# Engineering a nanobody against a Bacillota N-acetyltransferase

Target N-acetyltransferase (possibly a single domain): MTYQLEENRILATDEHGTELGELNFTQNGDEWIITHVGVSVAARRKGLGGALVQKAVQYARDKHKKITPLCSFAVSEFANNPSYKSVLAE

Starting nanobody: EVQLVESGGGVVQPGGSLRLSCAASGFTSPPNFMYWYRQAAGIERELIASISRRGRATYVDSVKGRFTISRDNSENTMYLQMNSLRAEDTGLYYCAALKKDPSPDGLIKLYWGQGTLVTVSS

A model of the two together, with the target as the first chain:
């Protein structure tokens, strides 16, 4: 599983280059606004959606960004993961 | 105890307007975000708008330009002004709040209201 941070998305691919999922965000200053998390059915059942949000949190920490969850999946992931409060936007 | 109570729903003709309110009580400090969700029959609940503690609003594309979210932290109340209503806006509208607990062991919690019904009838 390979994750790639692009300007406005995080892409997850398998070892063959097949896209398994993505997280889309817009940037507003030091804030990342998560607008979409999309995964294949098989990857969803293997927790790829949660892994994409976790990667977004990791990248945001490293780049000193704050996150606004704007899609239902992202809101739920933040509500279920107390360690994410360090990057939750105000 | 935290409570979110929605009001302002009702029946309106297409092109009409409604203003929803969400009264929040029991918070020791304003939630980080408040949200409006809606749920049409047979469809999963969808997030349509968010507003930060500082008043930064964001919207999904289907409501941009028609809906305006706002909040009044001194009254612990959030609003949704809905203009140019369409039949597809019919549904149960939920208020939600995302709050990080300031304690070291605290969680991020998502609180829900019980919903207010909006019907746009032709």
């Amino acid at each position: 599983m390979t994750y790639q941070l692009e300007e406005n998305r995080i892409l997850a691919t398998d070892e063959h280059g097949t896209e398994l999922g993505e997280l889309n965000f817009t940037q507003n200053g030091d804030e990342w606004i998560i607008t979409h998390v999309g995964v294949s059915v098989a990857a969803r059942r293997k927790g790829l959606g949660g892994a994409l949000v976790q990667k977004a949190v990791q990248y945001a920490r490293d780049k000193h960004k704050k996150i606004t969850p704007l899609c239902s999946f992202a809101v739920s992931e933040f509500a279920n993961n107390p360690s994410y409060k360090s990057v939750l936007a105000e | 105890e935290v409570q979110l109570v929605e009001s302002g729903g009702g029946v309106v003709q297409p092109g009409g307007s409604l203003r929803l309110s969400c009264a929040a009580s029991g918070f020791t400090s304003p939630p980080n975000f408040m949200y409006w969700y809606r749920q049409a029959a047979g469809i999963e609940r969808e997030l349509i708008a968010s507003i930060s503690r500082r008043g930064r609003a964001t919207y999904v594309d289907s409501v941009k330009g028609r809906f305006t979210i706002s909040r009044d932290n001194s009254e612990n109340t959030m609003y949704l002004q809905m203009n140019s209503l369409r039949a597809e806006d019919t549904g149960l509208y939920y208020c939600a709040a995302l709050k990080k607990d300031p304690s070291p062991d605290g969680l991020i919690k998502l609180y829900w209201g019980q919903g207010t019904l909006v019907t746009v009838s032709s």

All structures and binding effects described here were predicted by computation, and none was measured.

## Trial 1: Arg53→Asp

Arg53, in the nanobody's CDR2 loop, only grazed target Glu90. With aspartate there, the design ranked far worse than its parent, the starting nanobody. No reliable binding pose emerged, but a negative charge near Glu90 would plausibly be repelled.

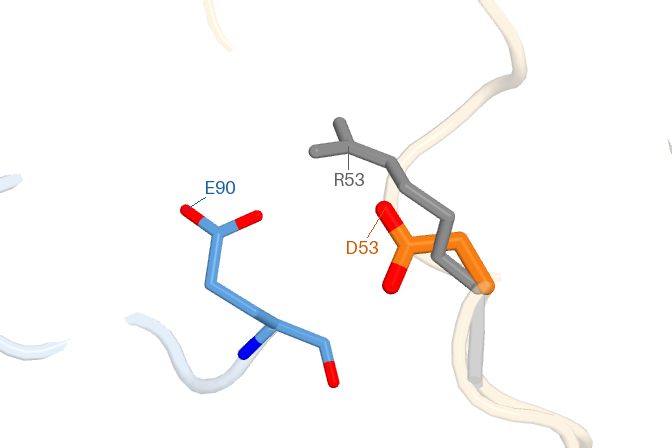
Arg53→Asp overlaid on the parent's pose, with the old side chain in gray, the new one in orange and target Glu90 in blue. Here and below, any dashes link polar atoms that lie close in one sampled model; the text follows the consensus of the predictions, so the two can differ.

## Trial 2: Arg56→Leu

Arg56 of CDR2 lay against target Glu31 and formed a salt bridge with it. The substitution left the ranking essentially unchanged and was not kept. Leucine merely brushed target Asn28, Glu31 and Ile33, while binder Asn32 and Lys100 gained hydrogen bonds to the target backbone at Ala89 and Leu88, respectively. The salt bridge was apparently either dispensable or compensated for.

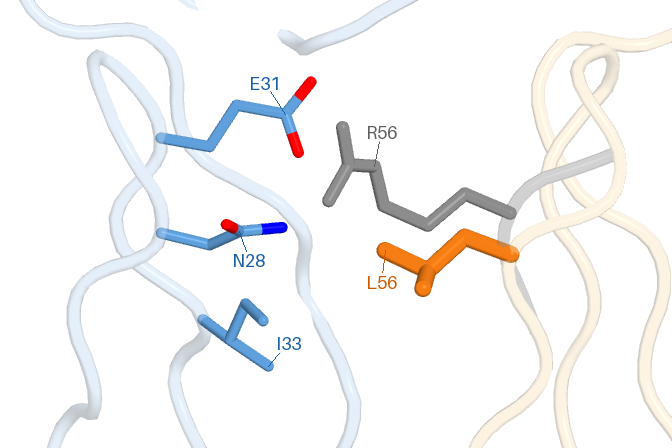
Arg56→Leu beside target Asn28, Glu31 and Ile33.

## Trial 3: Lys100→Leu

In CDR3, Lys100 rested against target Lys85 and Leu88. The variant ranked level with the parent, which was retained. Leucine kept only the Lys85 contact, and the backbones of binder Asp101 and Ser103 lost their hydrogen bonds to that residue. A positive charge at position 100 therefore seemed unnecessary.

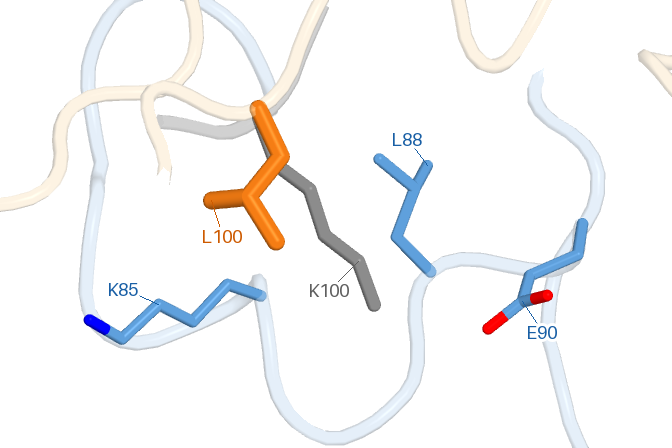
Lys100→Leu with target Lys85, Leu88 and Glu90.

## Trial 4: Asn32→Asp

Asn32 of CDR1 contacted target Leu88. Aspartate made a poorer predicted binder that could not be placed reliably on the target. Because the two side chains are nearly the same shape, the likely cause was the new charge, close to the target's nonpolar Leu88 and acidic Glu90.

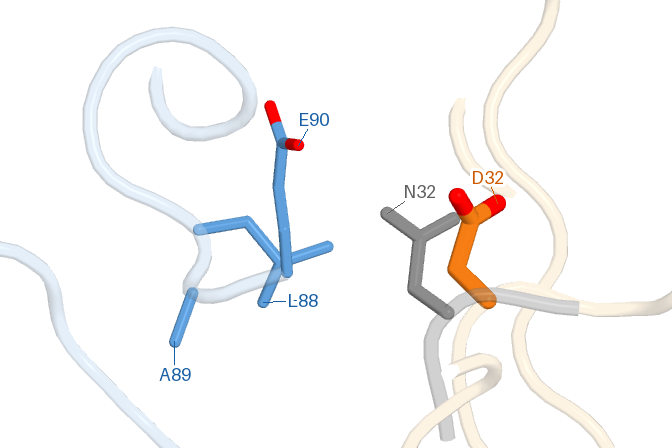
Asn32→Asp near target Leu88, Ala89 and Glu90.

## Trial 5: Thr58→Tyr + Pro104→Ser

Thr58 in CDR2 sat against target Ile33 and Leu70, and Pro104 in CDR3 skimmed target Lys85. Together the substitutions made little difference to the ranking, and neither was adopted. Tyr58 touched Leu70 but not Ile33, and Ser104 had no consistent partner. The larger ring appeared to add no useful packing, although the two effects could not be separated.

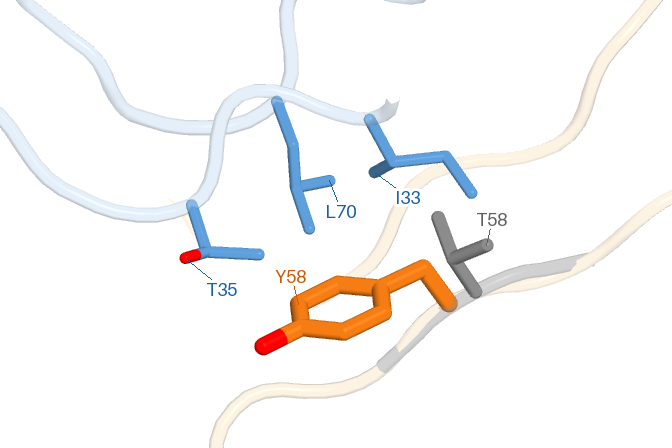
Thr58→Tyr with target Ile33, Thr35 and Leu70.

## Trial 6: Ile108→Glu

Ile108 of CDR3 nestled among target Phe78, Ala79, Tyr84 and Lys85. The glutamate variant was a far poorer predicted binder, and its pose was uncertain. Burying a carboxylate in this largely hydrophobic site probably cost more than any attraction to Lys85 could repay.

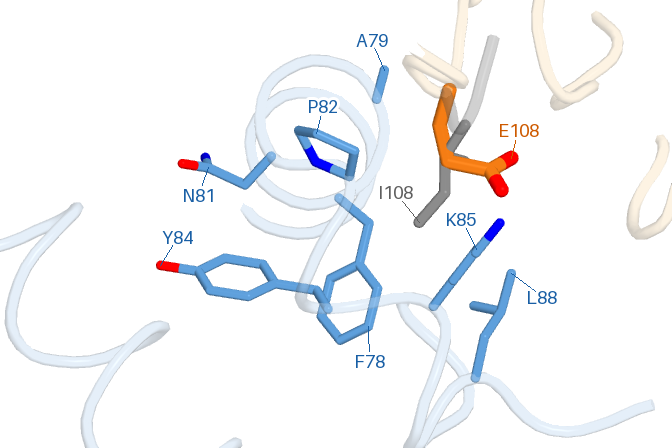
Ile108→Glu among target residues including Phe78, Ala79, Tyr84 and Lys85.

## Trial 7: Ile108→Leu

The same isoleucine, seated against target Phe78, Ala79, Tyr84 and Lys85, was exchanged for its isomer. This design ranked worse than the parent and gave no dependable pose. Leucine is similarly hydrophobic but branches farther from the backbone. Its smaller penalty relative to glutamate suggested that the site favored both nonpolar character and a particular shape.

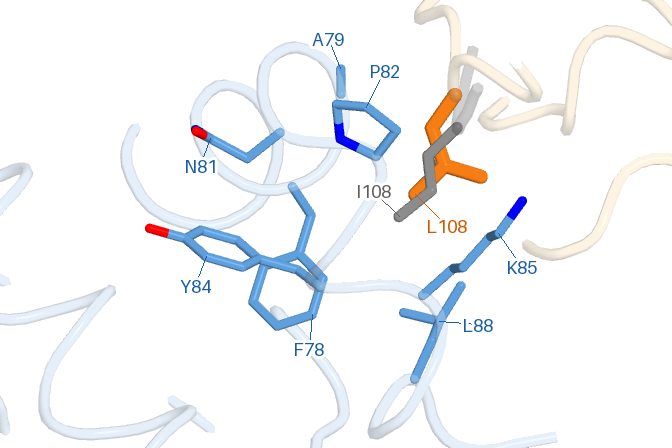
Ile108→Leu among target residues including Phe78, Ala79, Tyr84 and Lys85.

## Trial 8: Ser50→Asp

Ser50 of CDR2 made marginal contact with target Leu70. Introducing aspartate gave a poorer predicted binder. The complex could not be modelled with confidence, but a larger, charged group may have been hard to accommodate beside the leucine.

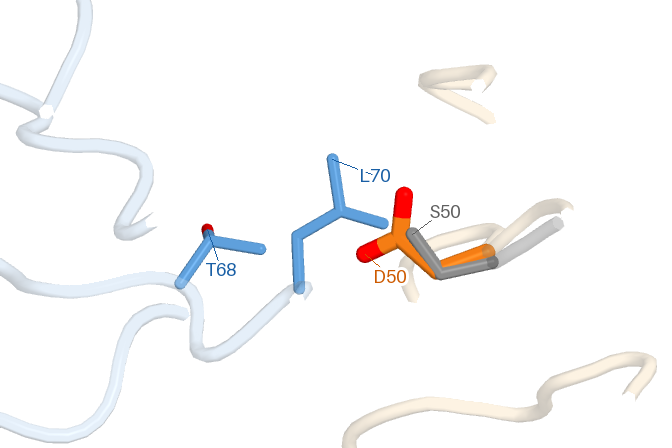
Ser50→Asp near target Thr68 and Leu70.

## Trial 9: Arg53→Lys

Binder Arg53, just within reach of target Glu90, was replaced by lysine. The ranking scarcely moved, so arginine stayed. Lysine made no persistent contact with the target. Set beside the aspartate result, this suggested that charge mattered more here than exact geometry.

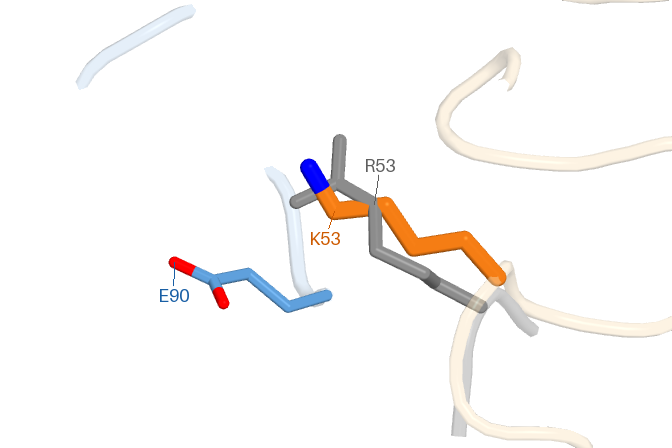
Arg53→Lys near target Glu90.

## Trial 10: Arg54→Asn + Leu107→Thr

Arg54 in CDR2 lightly touched target Glu90, and Leu107 in CDR3 leaned on target Pro82. The double variant ranked better and became the parent. Asn54 settled against Glu90 and hydrogen-bonded to it through both backbone and side chain, while Thr107 preserved the Pro82 contact. Binder Lys100 also gained a hydrogen bond to the backbone of target Leu88. The new polar contacts offered a plausible explanation, but this trial alone could not assign credit to either substitution.

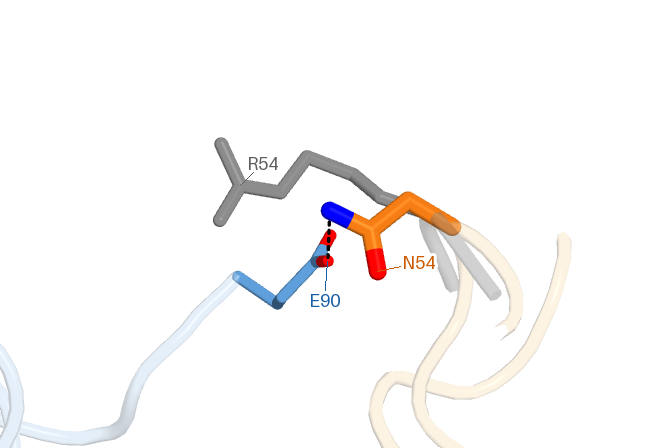
Arg54→Asn beside target Glu90.

## Trial 11: Lys109→Ser

Lys109 of CDR3 had no regular contact with the target. Serine produced a better predicted binder and was carried forward. It made no lasting contact either, although binder Ile108 now reached target Pro82 and binder Phe33 lost contact with target Pro69. These shifts did not clearly explain the gain; an indirect effect on loop conformation was possible.

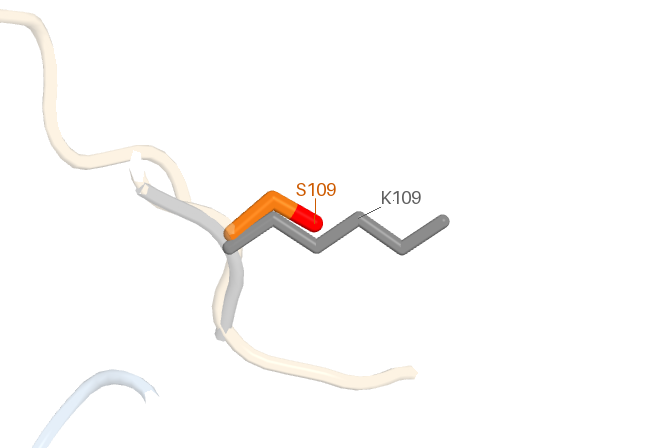
Lys109→Ser, with no target residue close enough to be shown.

## Trial 12: Leu110→Ile

Leu110 of CDR3 packed against target Val75. With isoleucine, the design ranked far worse and lacked a well-defined pose. Moving the branch next to the backbone may have spoiled the fit against the target helix or distorted the loop, even though size and hydrophobicity were conserved.

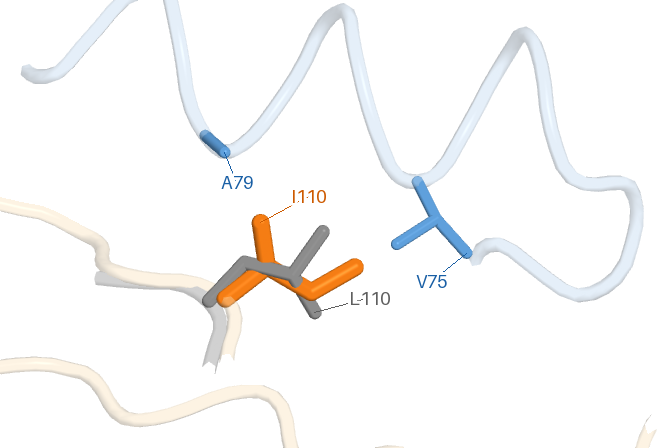
Leu110→Ile with target Val75 and Ala79.

## Trial 13: Thr58→Leu

In the current parent, Thr58 of CDR2 contacted target Leu70. The leucine variant ranked better and took over as parent. Leu58 spanned target Ile33 and Leu70, while binder Ile108 lost its contact with target Pro82. An aliphatic side chain probably matched the nonpolar Ile33–Leu70 patch better than the small, polar threonine did.

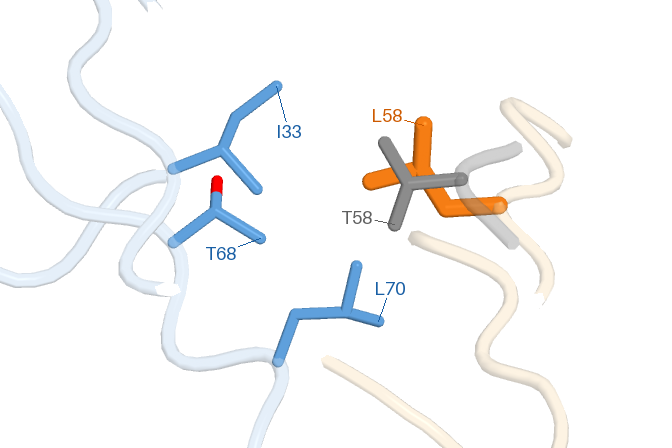
Thr58→Leu with target Ile33, Thr68 and Leu70.

## Trial 14: Gly106→Arg + Leu110→Gly

Within CDR3, the backbone of Gly106 hydrogen-bonded to target Lys85, and Leu110 lay against target Val75 and Ala79. Changing both yielded a far poorer predicted binder with no trustworthy pose. Arginine may have crowded or strained the loop, and glycine removed a hydrophobic side chain. Either substitution, or both, could have been responsible.

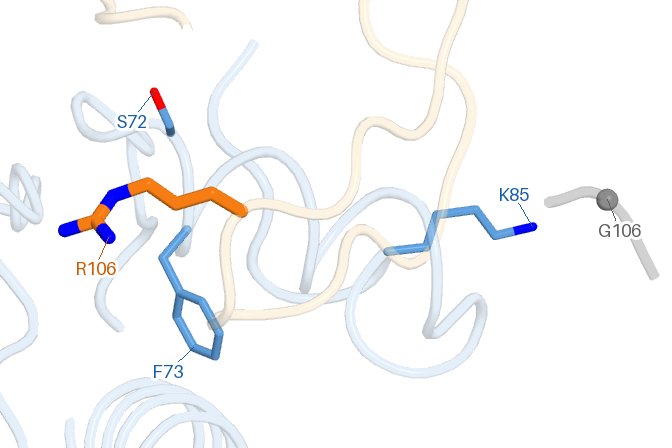
Gly106→Arg overlaid on the parent's pose, with target Ser72, Phe73 and Lys85.

## Trial 15: Tyr35→Asn

Tyr35 of CDR1 hydrogen-bonded to the backbone of target Pro69 and rested on target Val75. The variant ranked about the same as the parent and was set aside. Asparagine only grazed Val75, but binder Arg45 gained a backbone hydrogen bond to target Ser72, and binder Ile108 again met target Pro82. These additions may have offset the loss of the tyrosine.

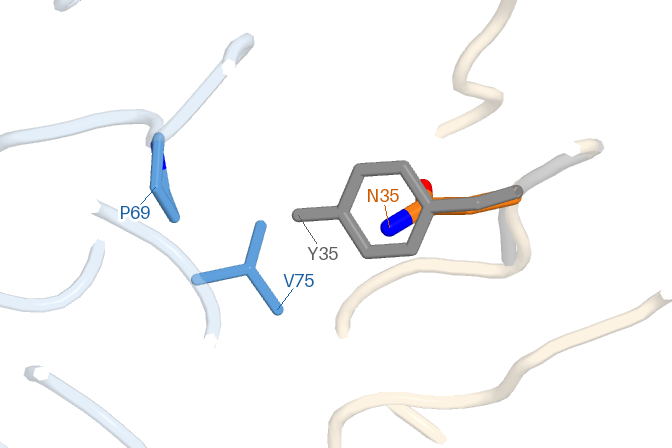
Tyr35→Asn with target Pro69 and Val75.

## Trial 16: Leu58→Tyr

Binder Leu58 covered target Ile33 and Leu70. Tyrosine in its place ranked worse. The ring touched the same residues, but contacts elsewhere shifted. Binder Tyr35 now packed against target Leu70, and binder Tyr37 hydrogen-bonded to that residue's backbone. Meanwhile, binder Leu47 lost its contact with target Cys71 and its backbone hydrogen bond to target Ser72, and binder Leu98 parted from target Ala79. The bulky ring may have displaced the neighboring interface, consistent with the lack of gain in trial 5.

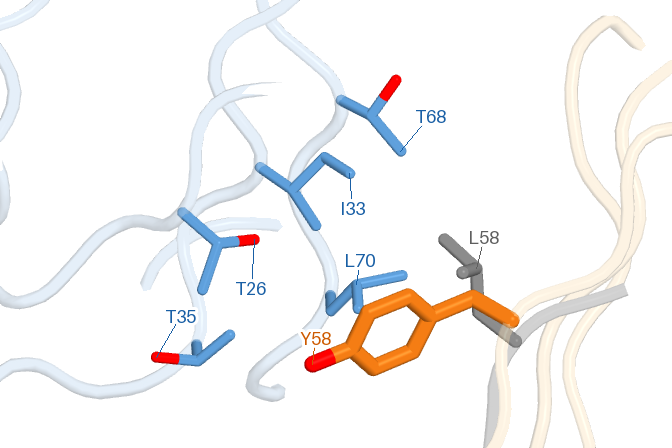
Leu58→Tyr with target residues including Ile33, Thr68 and Leu70.

## Trial 17: Arg53→Tyr

By this stage, binder Arg53 formed a salt bridge with target Glu90. The tyrosine variant was a poorer predicted binder. Its ring found no stable partner on the target. Loss of positive charge was the likely cause, since lysine had been tolerated here and aspartate heavily penalized.

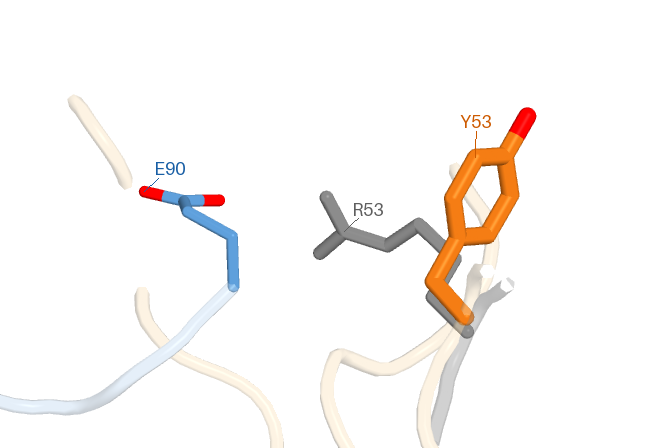
Arg53→Tyr near target Glu90.

## Trial 18: Thr107→Leu

Thr107 of CDR3, in contact with target Pro82, was returned to the original leucine. No appreciable change in ranking followed, and threonine was retained. Leucine touched Pro82 as well. This indifference suggested that Arg54→Asn had supplied the gain in trial 10, although the reversal was tested in a later parent.

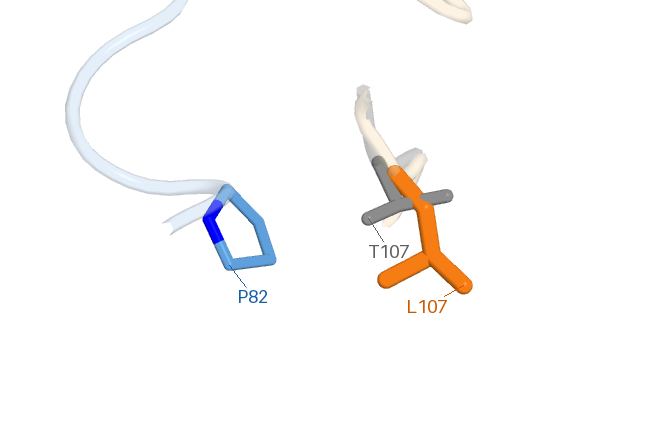
Thr107→Leu beside target Pro82.

## The final design

The best design carried Arg54→Asn + Thr58→Leu + Leu107→Thr + Lys109→Ser. It ranked far better than the starting nanobody, and its interface was predicted with confidence.

Final nanobody: EVQLVESGGGVVQPGGSLRLSCAASGFTSPPNFMYWYRQAAGIERELIASISRNGRALYVDSVKGRFTISRDNSENTMYLQMNSLRAEDTGLYYCAALKKDPSPDGTISLYWGQGTLVTVSS

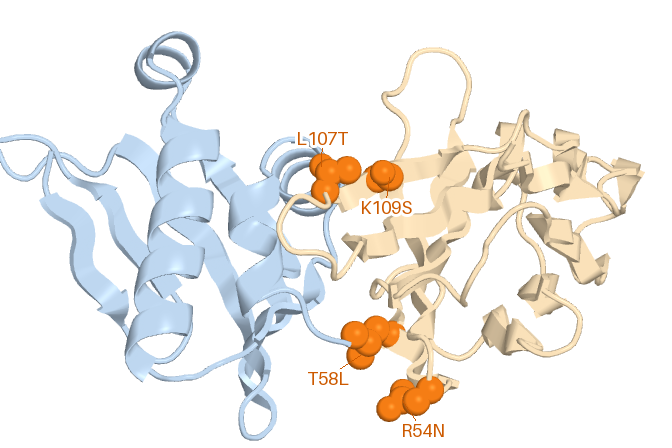
The final complex, with the target in pale blue, the nanobody in pale orange and the substituted side chains as orange spheres.

## What the target wants from a binder

The predictions favored closely fitting aliphatic side chains at the hydrophobic parts of the site. Binder Ile108 lay among target Phe78, Ala79, Tyr84, Lys85 and Leu88, and binder Leu110 covered target Val75 and Ala79; neither tolerated even its isomer. Over target Ile33 and Leu70, leucine was preferred to threonine or tyrosine at binder position 58.

Near target Glu90, the predictions favored a positive side chain at binder position 53 and probably asparagine at 54, although the latter's hydrogen bonds were not among the final contacts. Serine was preferred to lysine at binder position 109 without steadily touching the target. Conversely, binder Tyr35, Arg56 and Lys100 made clear contacts, yet each tolerated the replacement tried. Binder Phe33, Tyr37, Leu47 and Leu98 also lined the interface, and the CDR3 backbone hydrogen-bonded to target Lys85, but their contributions were not isolated.

The changes to avoid, on these predictions, were acidic residues at binder positions 32, 50, 53 and 108, tyrosine in place of Arg53 or Leu58, and altered branching at 108 or 110.